# Substitutions in a nanobody against a DNA-binding protein

Target, a DNA-binding protein: MNIKATNSTAVSKVTTDIKIKYRMSTRGTETVKDVTAEISNDETVVGFFNISKNGVTGFSLHEDHGLTPEEVKQVFQTAIDDCSEVLK

Starting nanobody, numbered sequentially rather than by an antibody scheme: EVQLVESGGGLVQPGGSLTLSCAASGFTFPILLMAWYRQAPGKKRELVAYIWIQGFTGYMKSVKGRFTISRDNAKNSVYLQMNSLRAEDTAVYYCAANESGATDIYWGQGTLVTVSS

Folding the sequences together gives this model.
Amino acid sequence: MNIKATNSTAVSKVTTDIKIKYRMSTRGTETVKDVTAEISNDETVVGFFNISKNGVTGFSLHEDHGLTPEEVKQVFQTAIDDCSEVLK
Amino acid sequence: EVQLVESGGGLVQPGGSLTLSCAASGFTFPILLMAWYRQAPGKKRELVAYIWIQGFTGYMKSVKGRFTISRDNAKNSVYLQMNSLRAEDTAVYYCAANESGATDIYWGQGTLVTVSS
Repeated sequence: MNIKATNSTAVSKVTTDIKIKYRMSTRGTETVKDVTAEISNDETVVGFFNISKNGVTGFSLHEDHGLTPEEVKQVFQTAIDDCSEVLK
Repeated sequence: EVQLVESGGGLVQPGGSLTLSCAASGFTFPILLMAWYRQAPGKKRELVAYIWIQGFTGYMKSVKGRFTISRDNAKNSVYLQMNSLRAEDTAVYYCAANESGATDIYWGQGTLVTVSS
């Protein structure tokens, strides 16, 4: 493995209290293979996910995450929208 | 059979150091995320630090600068170097892993860290 990697971080604000922090890396000018993310609620990490061009490859929420079902939908929709441009 | 086995806990004085280790076995798919959680008596389990298979890490605010998480992907092992330990770090520390394609987190049995004079 001799191709340099470039690491990127991005944040999306789903609601006032709910945020998604994304991390990804690329090798040279290659497209991003997957995006890893942590989900926070009021500054507390409450879950993680990983998305590749083939779909979600890992997702978990802590038992006491504090999101409503509608907020969970918003998190998924936001993540899909945010990652669709990067994962082409 | 999936197993996460923690080791390295013990009694240590304030200001001291410990290294926790966790070895994972029995996983069928790559382990995307490995993490350390802790639970003090009467408190909820809280995330301490995590590390993705790509090497990205994160820490809770109270341990940044004192704790370092690392992993050895060839051994499916994760480590937590704990420096400048404080009484509030006293807890049972749990290793956790999220396998590719899984929706649940796997948990170890825990190792006790006691920081006391």

All structures and effects reported here came from computational prediction, not measurement.

1. Predicted affinity for the target improved after S100->K + I105->L, both in CDR3. Binder S100 had only grazed target T57, whereas the longer lysine packed against it. Leucine kept the isoleucine's contact with target S60, and elsewhere binder Y50 lost its hydrogen bond to target E38. The added packing may explain the gain, although neither substitution was tested alone. This candidate became the reference, the best design so far and the basis for further substitutions.

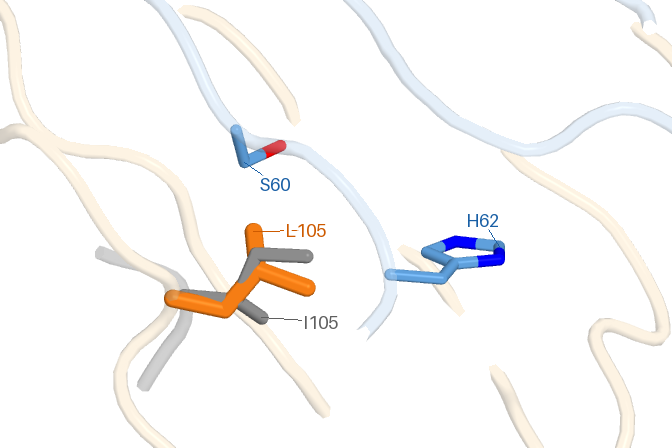
I105->L beside target S60 and H62, with the old side chain gray, the new one orange and target residues blue. Dashes in these pictures mark polar contacts in a single prediction; the discussion ignores those that don't recur across predictions.

2. The CDR3 substitution D104->S gave a gain in predicted affinity. Aspartate had made only marginal contact with target F59 and S60, while serine formed a backbone-to-backbone hydrogen bond with F59. Because that bond involved no side chain, the smaller, uncharged residue probably helped indirectly, by letting the loop settle against the target strand. The substitution was carried forward.

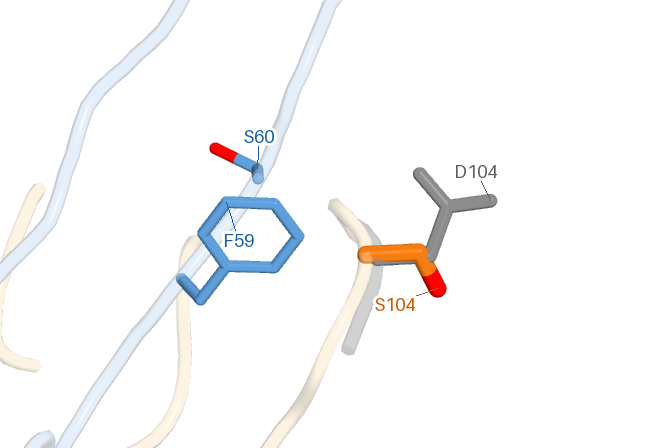
D104->S with target F59 and S60.

3. For Q54->N in CDR2, binding was predicted to weaken relative to the reference. Glutamine had brushed target D34, T36 and N50, and the shorter asparagine brushed only T36. Binder L32 gained packing against target T57, but the salt bridge from binder K44 to target D64 disappeared, as did the hydrogen bond from binder N98 to the target F59 backbone. These distant changes suggested a shift in how the nanobody sat. Q54 was retained.

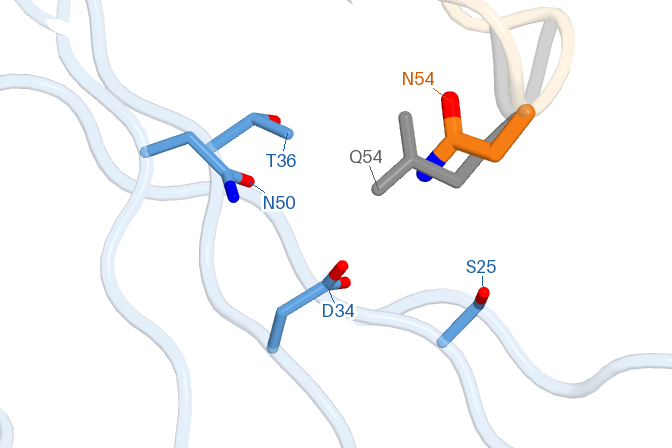
Q54->N with target S25, D34, T36 and N50.

4. When Y50->A + F56->Q were made in CDR2, predicted binding went down sharply. In the reference, binder Y50 donated or accepted a hydrogen bond at target R23 and packed against E38 and F48, while binder F56 lay against target N7, R23, M24 and T36. The candidate could not be placed reliably, so its contacts were unknown. Removing broad aromatic surfaces was a plausible cause, and the pair was discarded.

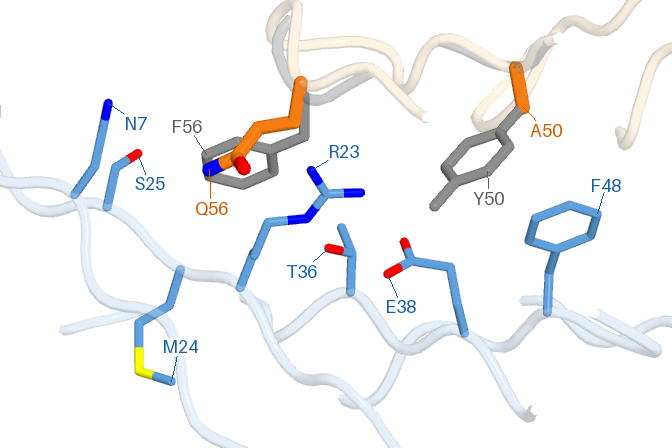
Y50->A + F56->Q laid onto the reference pose, with target N7, R23, M24, T36, E38 and F48.

5. Once the binder acquired N98->I in CDR3, the complex was predicted to be more stable. Asparagine had hydrogen-bonded to the backbone of target F59. Isoleucine gave up that bond and packed against target F48, G58 and S60. A nonpolar side chain apparently suited this strand surface better, showing that a hydrogen bond can be worth trading for packing. The candidate became the reference.

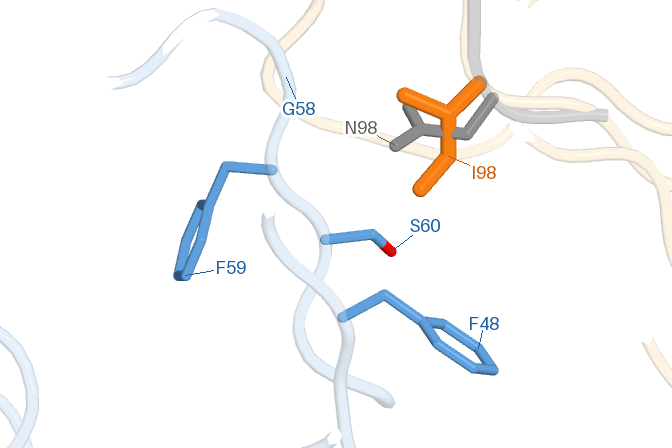
N98->I among target F48, G58, F59 and S60.

6. L33->M + F56->L made the nanobody a much looser binder in the prediction. In CDR1, methionine preserved the contact with target F48. In CDR2, leucine reached target R23 but not N7, M24 or T36. Binder I98 also lost contact with target G58, and binder S104 lost its backbone bond to target F59. The contacts pointed toward the missing ring, though methionine may have contributed. Neither substitution was kept.

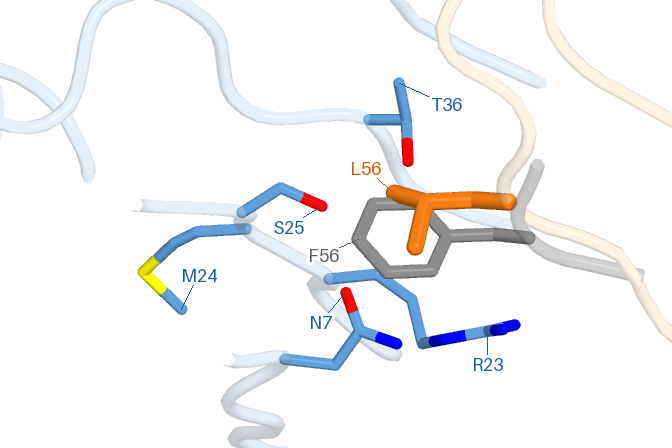
F56->L with target N7, R23, M24 and T36.

7. Computed affinity improved after T57->Y + I98->L. At binder position 57, in CDR2, tyrosine kept the backbone hydrogen bond to target R23. In CDR3, leucine packed against target F59, where isoleucine had met F48, G58 and S60. The contacts did not clearly explain the gain or show which substitution supplied it. Both entered the reference.

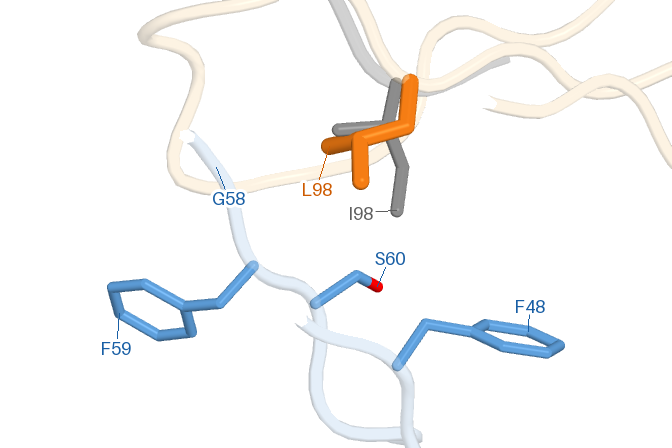
I98->L with target F48, G58, F59 and S60.

8. The F56->S candidate showed a large loss of predicted affinity. Serine retained contact with target R23 but left N7, M24 and T36, and nearby binder W52 lost its packing against target F49 and N50. This single substitution suggested that the phenyl ring both covered its own patch and helped hold the rest of CDR2 in place. F56 was retained.

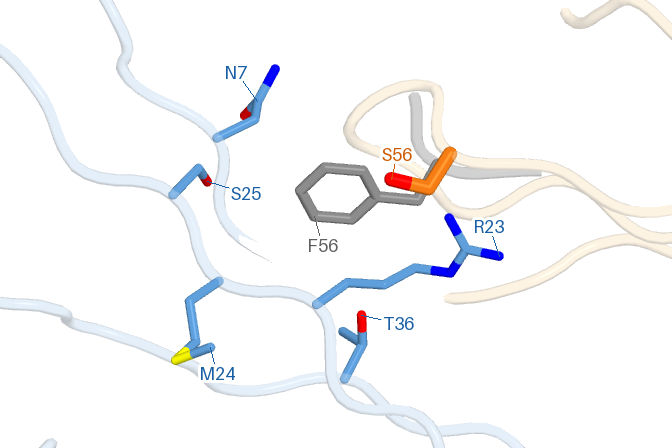
F56->S beside target N7, R23, M24 and T36.

9. For L33->Y, the prediction was greatly weakened binding. Leucine had rested against target F48, and no dependable arrangement of the complex emerged with tyrosine. A larger, rigid side chain with a polar tip may not have fitted beside F48, which binder Y50 also contacted. The reference stood.

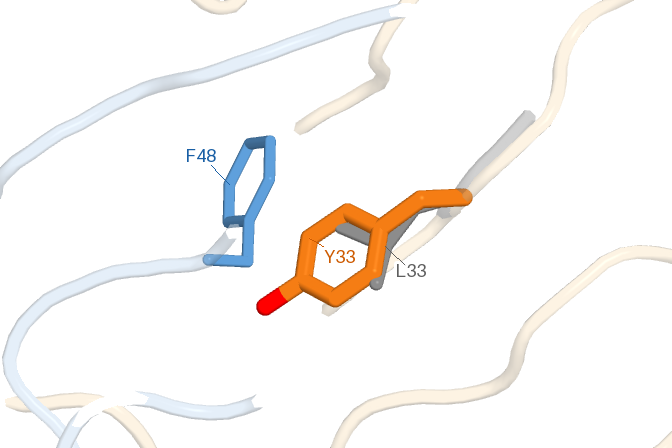
L33->Y beside target F48.

10. With Y50->L, predicted binding fell steeply. In this reference, tyrosine hydrogen-bonded to target R23 and E38 and packed against E38 and F48. Leucine preserved the packing but had no polar group to form the bonds. Hydrophobic contact alone therefore seemed insufficient where an aromatic target residue adjoined charged ones. Y50 was kept.

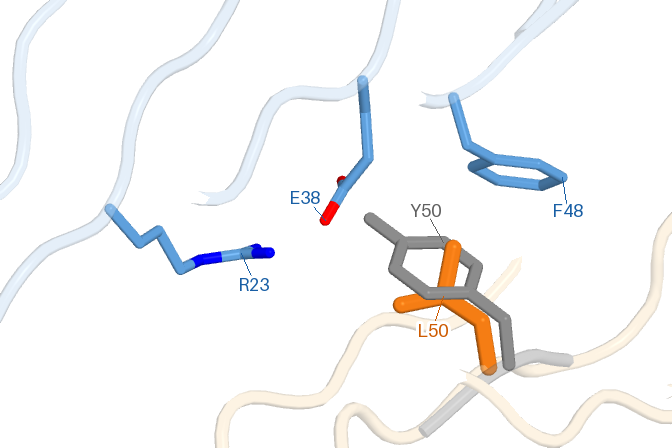
Y50->L with target R23, E38 and F48.

11. With A102->S in CDR3, the modelled complex was about as stable as before. Either residue made the backbone-to-backbone hydrogen bond with target F59, so the added hydroxyl appeared to offer little. Binder L98 lost its packing against F59 without an evident net cost. The reference kept alanine.

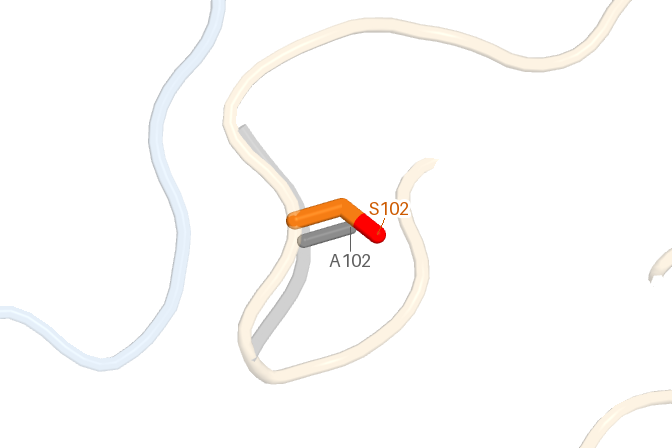
A102->S, with no target residue near enough to be drawn.

12. Q54->N + F56->N was predicted to give a far looser binder. Binder position 54 remained peripheral, skimming target S25 and T36. Binder N56 packed against target R23 and hydrogen-bonded to T36, but lacked the ring's contacts with N7 and M24. Binder L98 also left target F59. The new bond evidently did not compensate, although Q54->N had been unfavorable alone and may have shared the cost. Both were dropped.

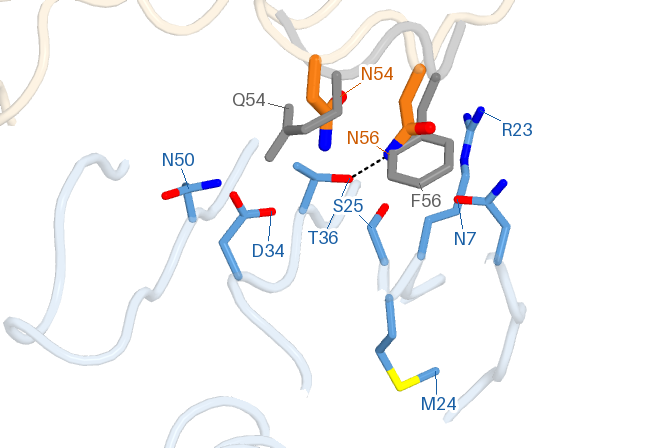
Q54->N + F56->N with target N7, R23, M24, S25, D34, T36 and N50.

13. Predicted affinity was essentially unchanged after L32->W in CDR1. Tryptophan kept leucine's packing against target N50 and added hydrogen bonds to target T57, including its backbone. Binder Q54 gained a hydrogen bond to target D34, while binder K100 lost its packing against target T57. The site accommodated a large ring, but gains and losses may have cancelled. L32 stayed in the reference.

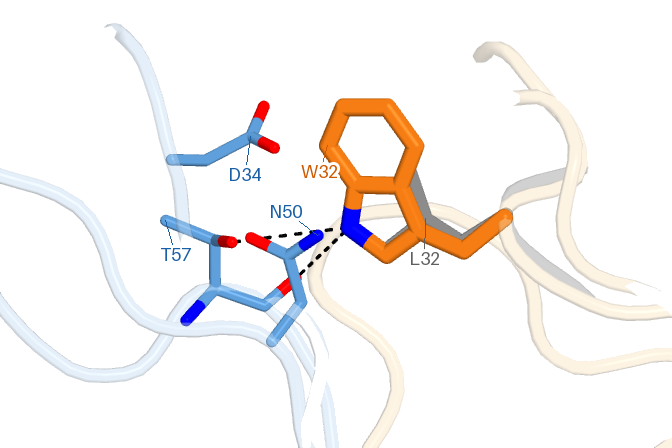
L32->W with target D34, N50 and T57.

14. The L33->I candidate lost predicted affinity. Isoleucine still packed against target F48, and a salt bridge appeared between binder K61 and target E43, so the contacts did not account for the loss. Isoleucine branches closer to the backbone than leucine and may have fitted less well despite its equal size. It was not adopted.

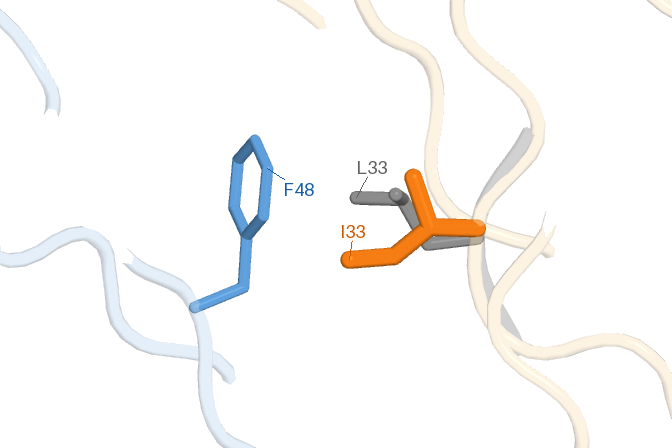
L33->I beside target F48.

15. For L32->F + Y50->F, computed binding was much weaker than for the reference. The candidate's position on the target was too uncertain to assign contacts. Phenylalanine lacks the hydroxyl with which binder Y50 could bond to target R23 and E38. Since binder position 32 had tolerated tryptophan, the missing hydroxyl was the likelier cause, though this pair did not isolate it. The reference was unchanged.

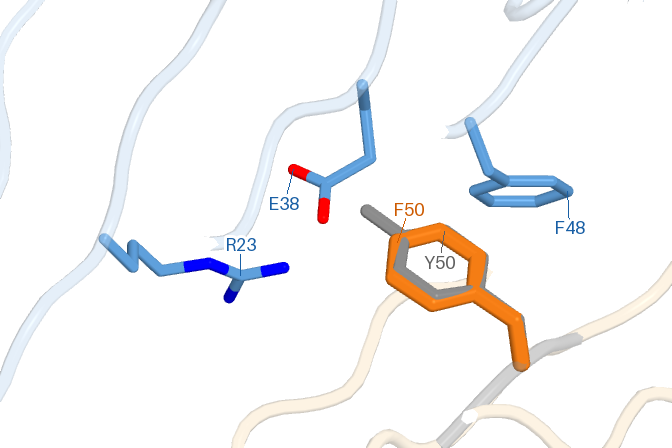
Y50->F laid onto the reference pose, with target R23, E38 and F48.

16. When L33->Y + A102->W were introduced, expected binding dropped sharply. Binder L33 had packed against target F48, and binder A102 had paired with the backbone of target F59, but the candidate yielded no trustworthy complex for comparison. L33->Y had already caused a large loss alone, so nothing could be concluded about the tryptophan. Neither was carried forward.

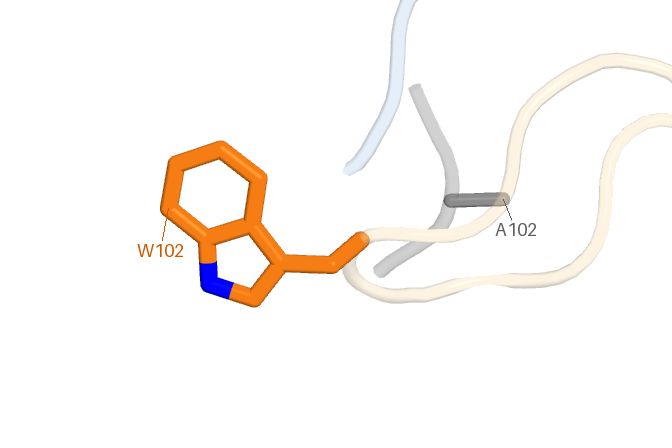
A102->W laid onto the reference pose, with no target residue near enough to be drawn.

17. Once the binder acquired L33->F + Q54->K, the complex was predicted to be far less stable. Leucine had contacted target F48 and glutamine had lightly touched target D34, T36 and N50, but their replacements could not be located with confidence. The result was consistent with a poor fit for rings at binder position 33, although lysine's effect was not separated. The pair was rejected.

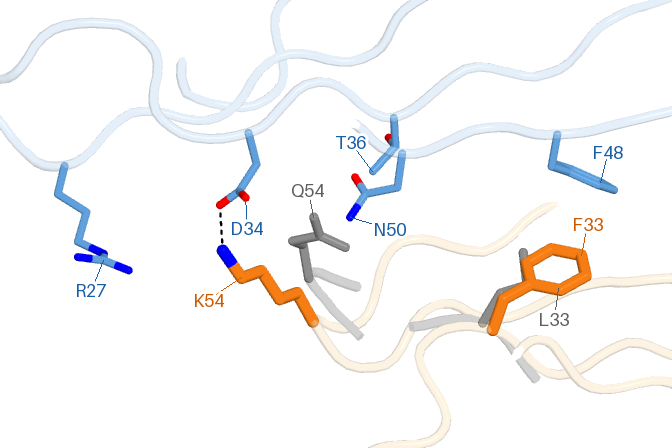
L33->F + Q54->K with target R27, D34, T36, F48 and N50.

18. T103->Y in CDR3 left the modelled binding neither appreciably tighter nor looser. Threonine and tyrosine both packed against target F59, and the larger ring found no new partner. This position appeared to tolerate extra bulk without benefiting from it, and T103 was retained.

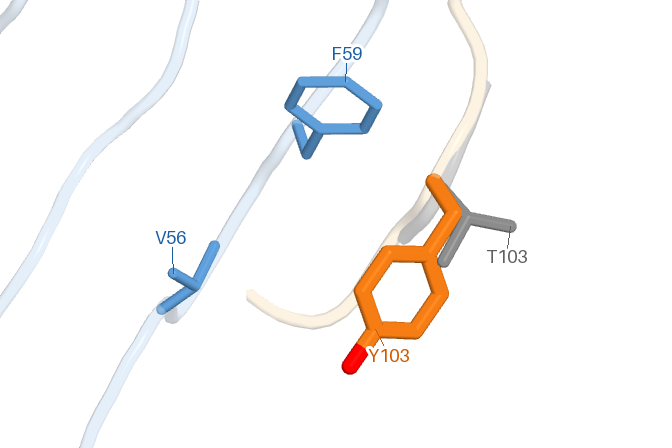
T103->Y with target V56 and F59.

The best design was candidate 7, which carried T57->Y + N98->L + S100->K + D104->S + I105->L relative to the start. Its predicted binding was far better than the starting nanobody's, and its interface was modelled with moderate confidence.

Final sequence: EVQLVESGGGLVQPGGSLTLSCAASGFTFPILLMAWYRQAPGKKRELVAYIWIQGFYGYMKSVKGRFTISRDNAKNSVYLQMNSLRAEDTAVYYCAALEKGATSLYWGQGTLVTVSS

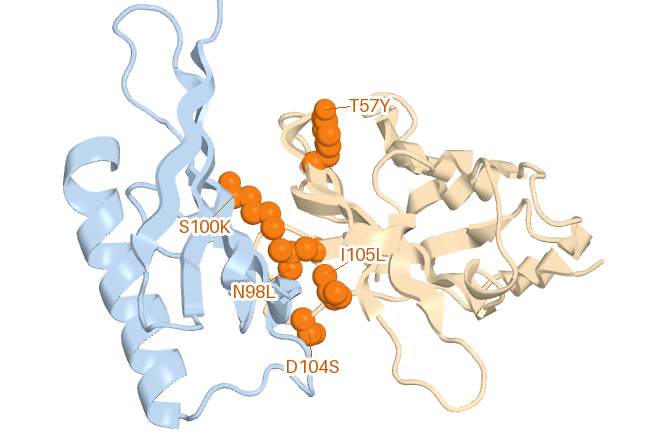
The whole final complex, with the target pale blue, the binder pale orange and side chains that differ from the start as orange spheres.

Against this target, the predictions favored an aromatic CDR2 spread across the strands. Binder position 50 called for tyrosine, which combined packing against target F48 with hydrogen bonds to R23 and E38. Position 56 called for phenylalanine, covering target N7, R23, M24 and T36. In CDR1, leucine was the best residue tried at position 33, beside target F48. Binder W52 and L47 also contacted F48, while binder Y37 and K44 engaged target H62 and D64, respectively, although these positions were never varied.

In CDR3, the predictions favored backbone pairing with target T57 and F59, serine over aspartate at binder position 104, and an aliphatic side chain at 98. Binder K100 and L105, like Y57 in CDR2, belonged to favorable pairs but were not assessed alone. The substitutions tried singly at binder positions 32, 102 and 103 brought no clear benefit. The changes to avoid were smaller, nonaromatic residues at 56, loss of the tyrosine at 50, rings or isoleucine at 33, and shortening Q54 to asparagine.